Engineer: The binder covers a mostly helical surface of a bacterial four helix bundle protein, along with a stretch of loop. It is an antibody Fv, and numbering runs sequentially along each chain.

Target: MAQKPTPKIKSFKDLQIWRKSVKVVEDIYVATRTFPKEELYGLTSQMRRSAVSVPSNISEGFARFHNKEYRQFLYMSLGSCAELSTQIIIASRLKYINNAKADILLYNIDEVSKMTMGLIKKLNTND

Starting design: VH: EVQLQQSGGELAKPGASVKMSCKSSGYTESSPLIHWAKQAAGAGLEWIGYINLDDGDTAYNAAFKGKATLAADKSSSTAYMAAAALTSEDSAVYYCARLVLPRKSYWGQGTTLTVSS VL: DVLMTQAPLTLPVSLGDQASISCRSSQAFDADDGFNTLEWYLQKPGQSPALLIYKISDRASGVPDRFSGSGSGTDFTLKISRVEAEDLGVYYCFQSYDDTFTFGGGTKLEIK

The predicted pose of the binder on its target:
């Protein structure tokens, strides 16, 4: 099994994908605060869970010794990004969030996705 | 690459109506919004509104409510802006744009509307 | 409604000089609010506008590092460290907040 590279990063908190994804979580909580009450255990809960899963999987993957496990958790973060993106589009079409907010959220999630895929590719080359 | 192709220039009389188009082509990864802006001769840009090409949802600058109407044809990826009860103050270049991509923007070439008696 | 006021209206410069353009918003910009954005656009003569700066200070793709944006609250600035002929045109600040989008009045950058 390939070893995880370690030279400059000492904590998952130093990862840009983690930092950016935590900001996405904060923005999702702000955006969902005004959702209808009937969504509290529906779309509101689902979106917040998907959002929190992104940095959670990044940090758990980082804590794993083997690059294979690290990559698996990073792929799970990408899956959560796709799920969250879908939920934002649904919320926008239901008029729970306006188009301007939806665009910002989707752009920021796409940025996290692209950066996460970049890290996955680097880990593949270190196998 | 995203491209926005706008319809040709228009000449209209006061009181008439006009409808101009903006065809979006190329893949965009994030935003279905087409924004519209007005630029009168010697003046700056003024935001009119947007339309979501996927579901037809709109938002308008209050100054253009009742003057401009935005519509979309999703099957052709085309946005339309109509204006009625034209006056000489409606003479301007009208742009469509995709502005929701903060690192990039895509603008049409502009449609010139001239309203003269 | 948000009003965006730019100064100066016209900015004559010599090539190679530094240029500074200001933009003032009628509504304070909270830098930690991820949904309130401020951008700068350049419209070169005879062309459509193009994005120059987003999120106050981030350069759009392909924009040279001689362009810099800064500011907070109601006051924002675009600086060009060494003006080149290709930089001539009209500069607009642009704010997005809660489905409200507003251009500033524009600043024409021209050669003395």
């Amino acid at each position: 099994m390939a070893q995880k590279p370690t030279p400059k990063i000492k904590s998952f908190k130093d990862l840009q994908i983690w930092r950016k994804s935590v900001k996405v979580v904060e923005d999702i909580y702000v955006a969902t605060r005004t959702f209808p009450k009937e969504e509290l255990y529906g779309l509101t809960s689902q979106m917040r869970r998907s959002a929190v899963s992104v940095p959670s999987n990044i940090s758990e993957g980082f804590a794993r010794f083997h690059n294979k496990e690290y990559r698996q958790f990073l792929y799970m973060s990408l899956g959560s990004c796709a799920e969250l993106s879908t939920q934002i589009i649904i919320a926008s079409r239901l008029k729970y969030i306006n188009n301007a907010k939806a665009d910002i959220l989707l752009y920021n999630i796409d940025e996290v996705s692209k950066m996460t895929m970049g890290l996955i590719k680097k880990l593949n080359t270190n196998d | 690459e995203v491209q926005l192709q706008q319809s040709g220039g228009e000449l209209a009389k006061p009181g008439a109506s006009v409808k101009m188009s903006c065809k979006s082509s190329g893949y965009t990864e994030s935003s279905p919004l087409i924004h519209w802006a007005k630029q009168a001769a010697g003046a700056g840009l003024e935001w009119i509104g947007y339309i979501n090409l996927d579901d037809g949802d709109t938002a308008y600058n209050a100054a253009f409510k009742g003057k401009a109407t935005l519509a979309a044809d999703k099957s052709s990826s085309t946005a339309y802006m109509a204006a009625a009860a034209l006056t000489s103050e409606d003479s301007a270049v009208y742009y469509c744009a995709r502005l929701v991509l903060p690192r990039k923007s895509y603008w049409g070439q502009g449609t010139t509307l001239t309203v003269s008696s | 409604d948000v009003l965006m006021t730019q100064a100066p209206l016209t900015l004559p410069v010599s090539l190679g000089d530094q240029a500074s353009i200001s933009c003032r918003s009628s509504q304070a910009f909270d830098a930690d609010d991820g949904f309130n954005t401020l951008e700068w656009y350049l419209q070169k003569p005879g062309q459509s506008p193009a994005l120059l700066i987003y999120k106050i200070s981030d350069r759009a793709s392909g924009v040279p590092d001689r362009f810099s944006g800064s500011g907070s609250g109601t006051d924002f600035t675009l600086k060009i460290s060494r003006v080149e002929a290709e930089d001539l045109g009209v500069y607009y600040c642009f704010q997005s907040y809660d489905d409200t989008f507003t251009f500033g009045g524009g600043t024409k950058l021209e050669i003395k």

How does it sit?

Analyst: The structures and binding changes here all come from computation, not measurement. The heavy chain meets target Lys95, Asn99, Asp103 and Tyr107. The light chain covers target Lys23, Asp27, Asn98, Ala100, Lys101, Ile104 and Leu105. Each round is compared with the parent, the best design up to then.

Engineer: What does heavy S31D/L101T do?

Analyst: Computed binding goes down sharply, so the parent stays. Heavy Ser31 in CDR-H1 hydrogen bonds to target Asp103, while heavy Leu101 in CDR-H3 has no steady contact. Putting one carboxylate beside another could be unfavorable, but the variant has no reliable pose to show the cause.

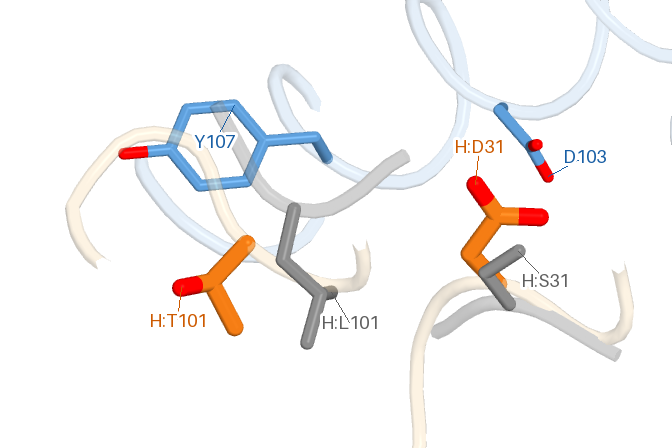
Heavy S31D/L101T laid onto the parent's pose near target Asp103 and Tyr107, with old side chains gray, new ones orange and target residues blue. Here and below, any dashes link polar atoms that lie close in one sampled model; the description keeps to bonds found in a majority of the models.

Engineer: And heavy L101T with light G34P/T37V?

Analyst: That is predicted to be helpful, and all three mutations enter the parent. In CDR-L1, light Gly34 only grazes the target, whereas proline rests against target Asp27 and Val30. Its ring adds nonpolar surface and may stiffen the loop. Light Val37 brushes target Ile104 as threonine did, and heavy Thr101 makes no steady contact. The gain comes despite heavy Asp55 losing its salt bridge to target Lys95 and light Phe35 leaving Asp27. Proline is a plausible contributor, but it isn't isolated.

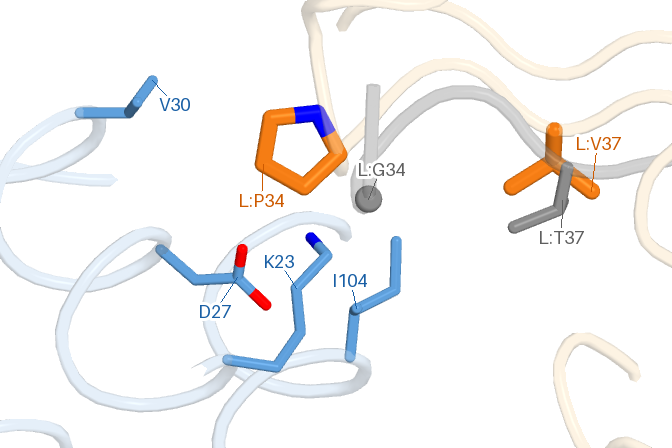
Light G34P/T37V with target Lys23, Asp27, Val30 and Ile104.

Engineer: How about heavy V100L with light S96F?

Analyst: Computed binding goes up, and this becomes the parent. Heavy Val100 hardly reaches target Asp103, but the longer leucine packs against Ile104. Light position 96 in CDR-L3 goes from no steady contact to a phenyl ring on target Ala100 and Ile104. Together they probably bury that hydrophobic patch better. Heavy Ser30, Ser31 and Thr101 also settle against target Tyr107, while light Asp98 loses a hydrogen bond and light Asp99 its packing at target Asn98.

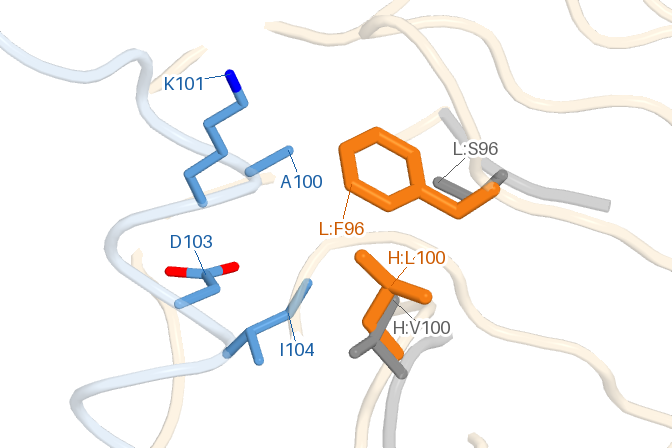
Heavy V100L and light S96F with target Ala100, Lys101, Asp103 and Ile104.

Engineer: What comes of heavy R103P with light D32N?

Analyst: The pair is predicted to be harmful and is dropped. Heavy Arg103 in CDR-H3 forms a salt bridge with target Glu111. Proline has no charge to offer and only skims Tyr107. New backbone hydrogen bonds from heavy Thr101 and Pro102 to Tyr107 apparently don't compensate. Light position 32 just brushes target Val30 either way.

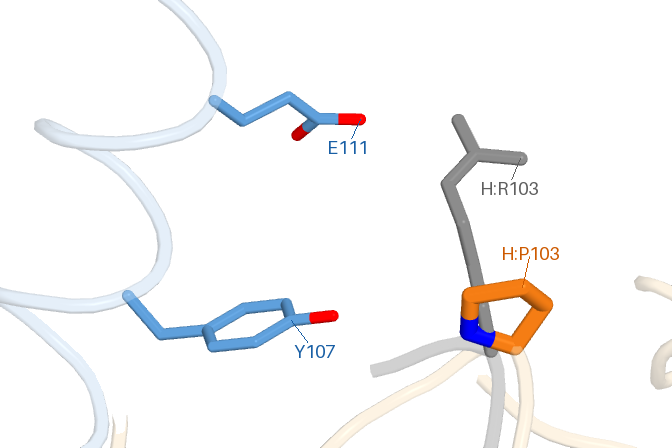
Heavy R103P with target Tyr107 and Glu111.

Engineer: And heavy S31D/R103P?

Analyst: Computed binding goes down, leaving the parent unchanged. The bridge to target Glu111 disappears, and heavy Pro103 has no steady contact. Heavy Asp31 trades serine's hydrogen bond and Tyr107 packing for a negative charge near target Asp103. Heavy Ser30 and Pro102 also leave Tyr107. Either mutation could contribute.

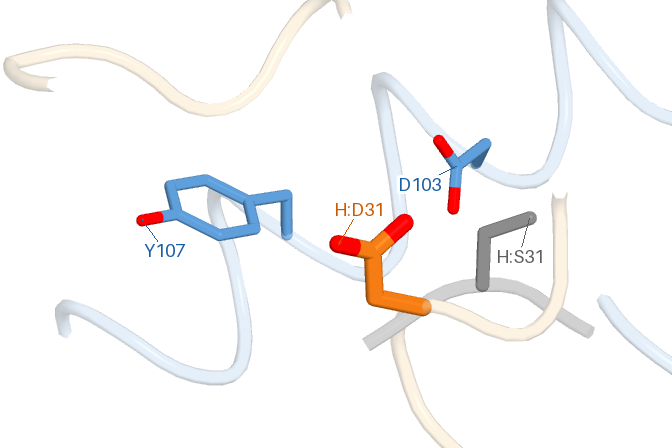
Heavy S31D with target Asp103 and Tyr107.

Engineer: What about heavy S31D with light A31P/D33N?

Analyst: These are predicted to be harmless, but with no gain they aren't kept. Heavy Asp31 again sits near target Asp103 without the hydrogen bond. Light Pro31 loses alanine's faint touch on target Lys23, and light Asn33 gains one on Val30. So the like-charge pairing can be tolerated here, though the contacts don't show why.

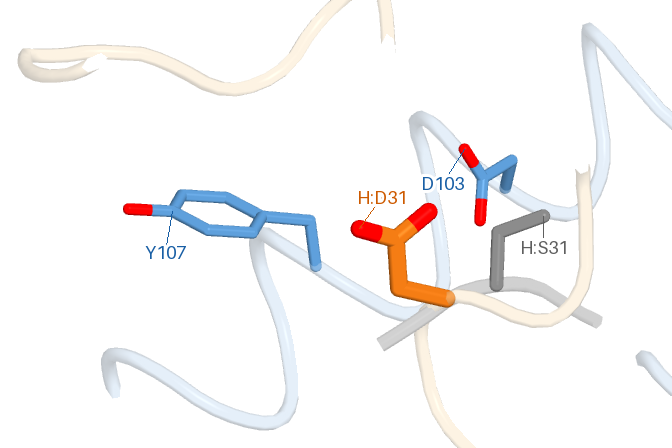
Heavy S31D beside target Asp103 and Tyr107.

Engineer: Suppose heavy S31D comes with light N36S/D58N?

Analyst: Computed binding stays about level, and the parent stands. Neither light position, in CDR-L1 and CDR-L2 respectively, holds a steady contact before or after. Heavy Asp31 still faces target Asp103, heavy Ser30 moves from target Tyr107 to Asp110, and light Phe96 adds packing on target Lys101. Aspartate at heavy 31 seems to cost little on this parent, unless its companions offset it.

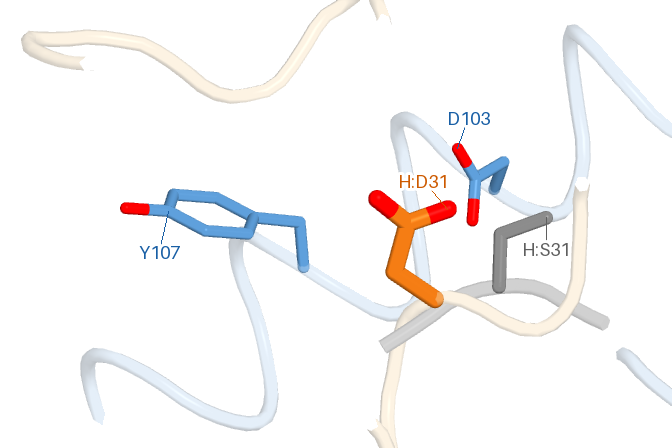
Heavy S31D shown against target Asp103 and Tyr107.

Engineer: And heavy S31D/R103P with light D32N?

Analyst: The set is predicted to be harmful and is discarded. Heavy Asp31 is near target Asp103, light Asn32 still grazes target Val30, and heavy Pro103 gives up the Glu111 bridge. Every round with that proline loses ground, while S31D can be neutral, so R103P is the likelier cause. Lost charge pairing or a constrained loop could explain it.

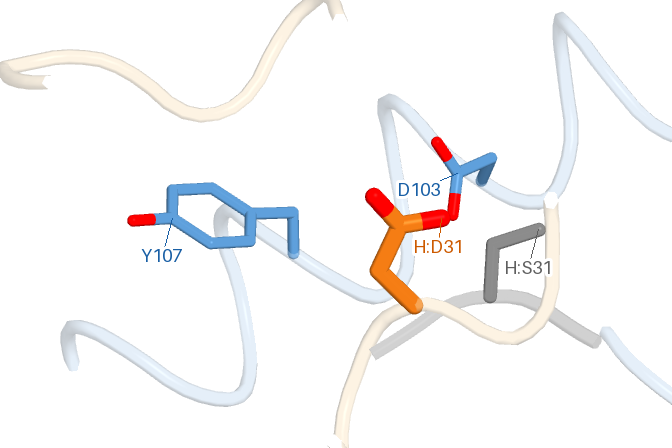
Heavy S31D near target Asp103 and Tyr107.

Engineer: What happens with heavy E29D/S30G/S31T?

Analyst: Computed binding holds roughly steady, so none is carried forward. Heavy Glu29 has no steady contact, but aspartate there gains a salt bridge to target Lys114 and a backbone hydrogen bond to Tyr107, while lying against the like-charged Asp110. Heavy Gly30 loses serine's packing on Tyr107. Heavy Thr31 keeps a hydroxyl bonded to target Asp103 and adds a backbone bond. The gains and costs may cancel.

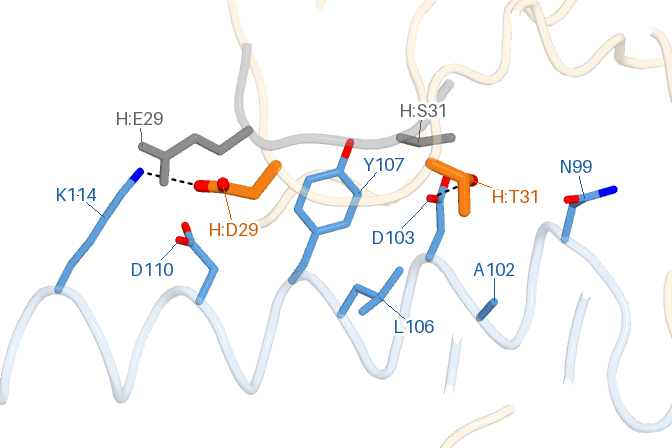
Heavy S31T and E29D with target Asp103, Tyr107, Asp110 and Lys114.

Engineer: How do heavy N52L/L100M and light P34I fare?

Analyst: Computed binding goes down, and the parent is retained. Heavy Asn52 in CDR-H2 hydrogen bonds to target Asn99, which a leucine side chain cannot do. Heavy Met100 still packs on target Ile104, and light Ile34 keeps target Asp27 but loses Val30. The pose also shifts, and heavy Ser31 loses its bond to Asp103, so the blame can't be placed on one mutation.

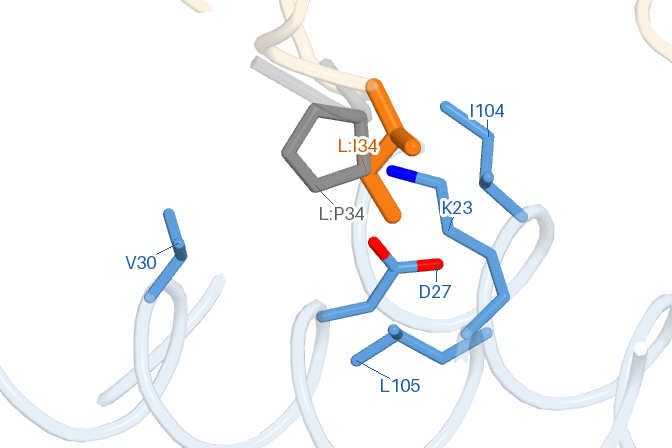
Light P34I with target Lys23, Asp27, Val30, Ile104 and Leu105.

Engineer: What about heavy D57G with light F35R/F96E?

Analyst: This is predicted to be very harmful and is rejected. In the parent, heavy Asp57 bridges to target Lys95 and bonds to Asn99. Light Phe35 lies on target Ala31, Lys101, Ile104 and Leu105, with light Phe96 on Ala100 and Ile104. The variant yields no trustworthy pose. I infer that two charged side chains suit this largely nonpolar patch poorly.

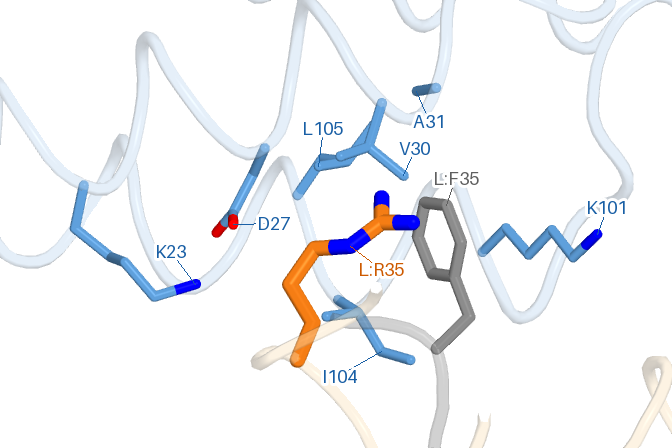
Light F35R laid onto the parent's pose, with target Ala31, Lys101, Ile104 and Leu105.

Engineer: And light F35W/F101L?

Analyst: Computed binding goes down steeply, so the parent stays. Light Trp35 keeps phenylalanine's partners, adds target Val30 and Ile97, and hydrogen bonds to the backbone of Lys101. However, light Leu101 in CDR-L3 loses phenylalanine's packing on target Ala100, and heavy Arg103 loses its Glu111 bridge. The bigger ring may disturb the fit despite touching more.

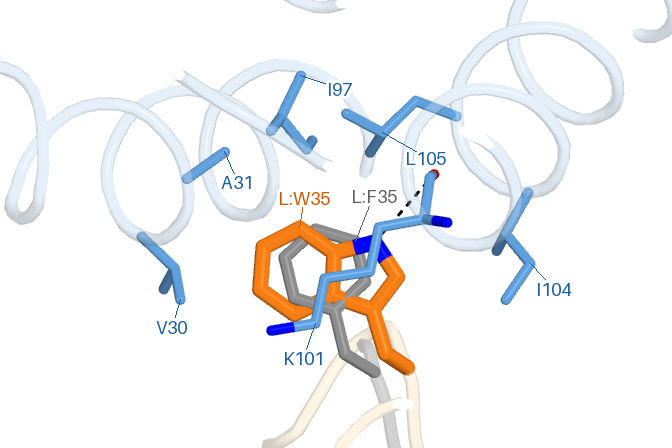
Light F35W with target Val30, Ala31, Ile97, Lys101, Ile104 and Leu105.

Engineer: What of heavy R103T with light F35W/D99Y?

Analyst: They are predicted to be strongly harmful and are left out. Heavy Thr103 loses the bridge to target Glu111. Light Tyr99 merely packs on target Asn98, where aspartate had a hydrogen bond plus a salt bridge to Lys101. Light Trp35 keeps the old contacts, but heavy Leu100 comes off target Ile104. Both tryptophan variants fall far, although each has other losses.

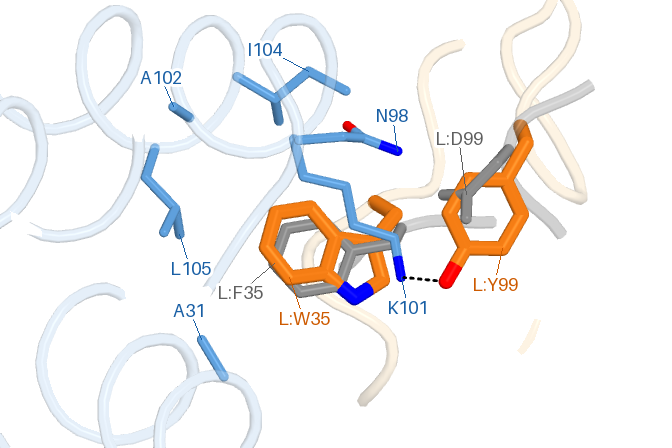
Light F35W/D99Y with target Ala31, Asn98, Lys101, Ile104 and Leu105.

Engineer: How does heavy D57G/R103Y do?

Analyst: It is predicted to be harmless, with no advantage to carry forward. Heavy Gly57 gives up the bonds to target Lys95 and Asn99. Heavy Tyr103 replaces the salt bridge with packing on target Glu111 and hydrogen bonds to Glu111 and Lys20. Light Asp98 gains a bridge to target Lys101. This suggests heavy 103 needs reach and a polar tip more than a charge, and it points to the light mutations in the earlier D57G collapse.

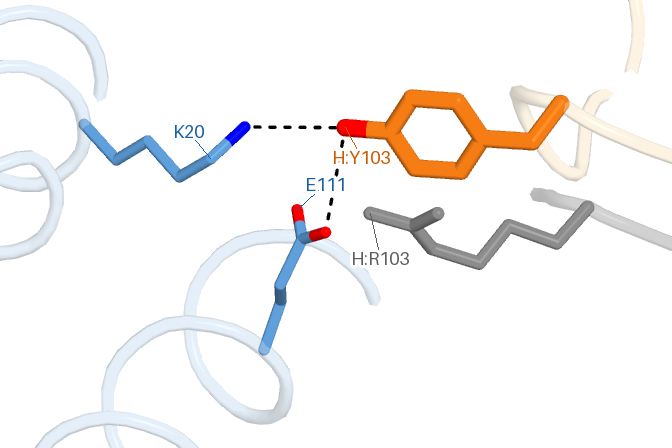
Heavy R103Y with target Lys20 and Glu111.

Engineer: And heavy S30A/S31R?

Analyst: Computed binding is essentially unchanged, so the parent remains. Heavy Arg31 turns serine's hydrogen bond with target Asp103 into a salt bridge and still packs on Tyr107, while heavy Ala30 loses its Tyr107 packing. Even a complementary charge brings no net gain in this pairing.

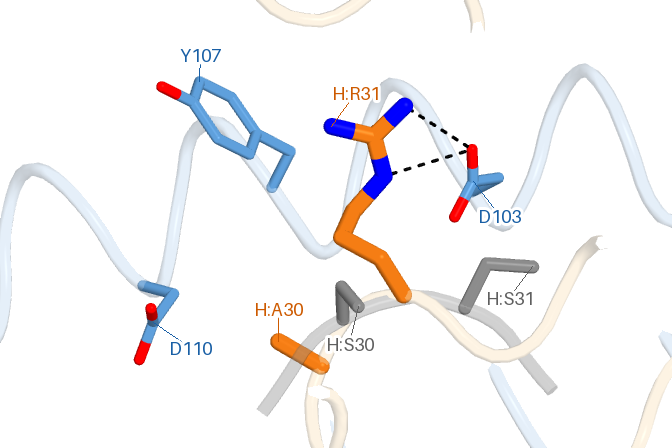
Heavy S31R/S30A with target Asp103, Tyr107 and Asp110.

Engineer: Which design comes out best overall?

Analyst: The one carrying heavy V100L/L101T and light G34P/T37V/S96F. Its predicted binding is far better than the start's, with moderate confidence in the modelled interface.

Final design: VH: EVQLQQSGGELAKPGASVKMSCKSSGYTESSPLIHWAKQAAGAGLEWIGYINLDDGDTAYNAAFKGKATLAADKSSSTAYMAAAALTSEDSAVYYCARLLTPRKSYWGQGTTLTVSS VL: DVLMTQAPLTLPVSLGDQASISCRSSQAFDADDPFNVLEWYLQKPGQSPALLIYKISDRASGVPDRFSGSGSGTDFTLKISRVEAEDLGVYYCFQFYDDTFTFGGGTKLEIK

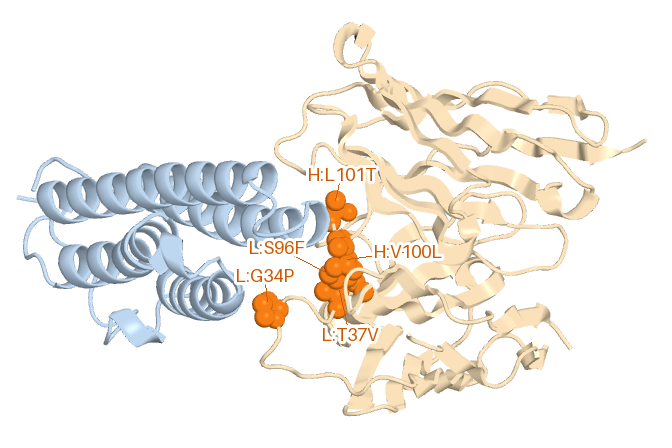
The whole final complex, with the target pale blue, the binder pale orange and side chains that differ from the start as orange spheres.

Engineer: So what does this target want from a binder?

Analyst: The predictions favor nonpolar cover around target Ala100, Ile104 and Leu105, from leucine at heavy 100 and phenylalanines at light 35, 96 and 101. Proline at light 34 extends that cover to target Val30, and the heavy loops pack around Tyr107.

At the rim they favor polar partners: heavy Asn52 for target Asn99, light Asp99 for target Asn98 and Lys101, and arginine or tyrosine at heavy 103 for target Glu111. Heavy 31 appears permissive, and the bridges to target Lys95 look dispensable.

They argue against charges on the hydrophobic patch, tryptophan at light 35, and proline or threonine at heavy 103. Since the mutations come in groups, each of these preferences is an inference.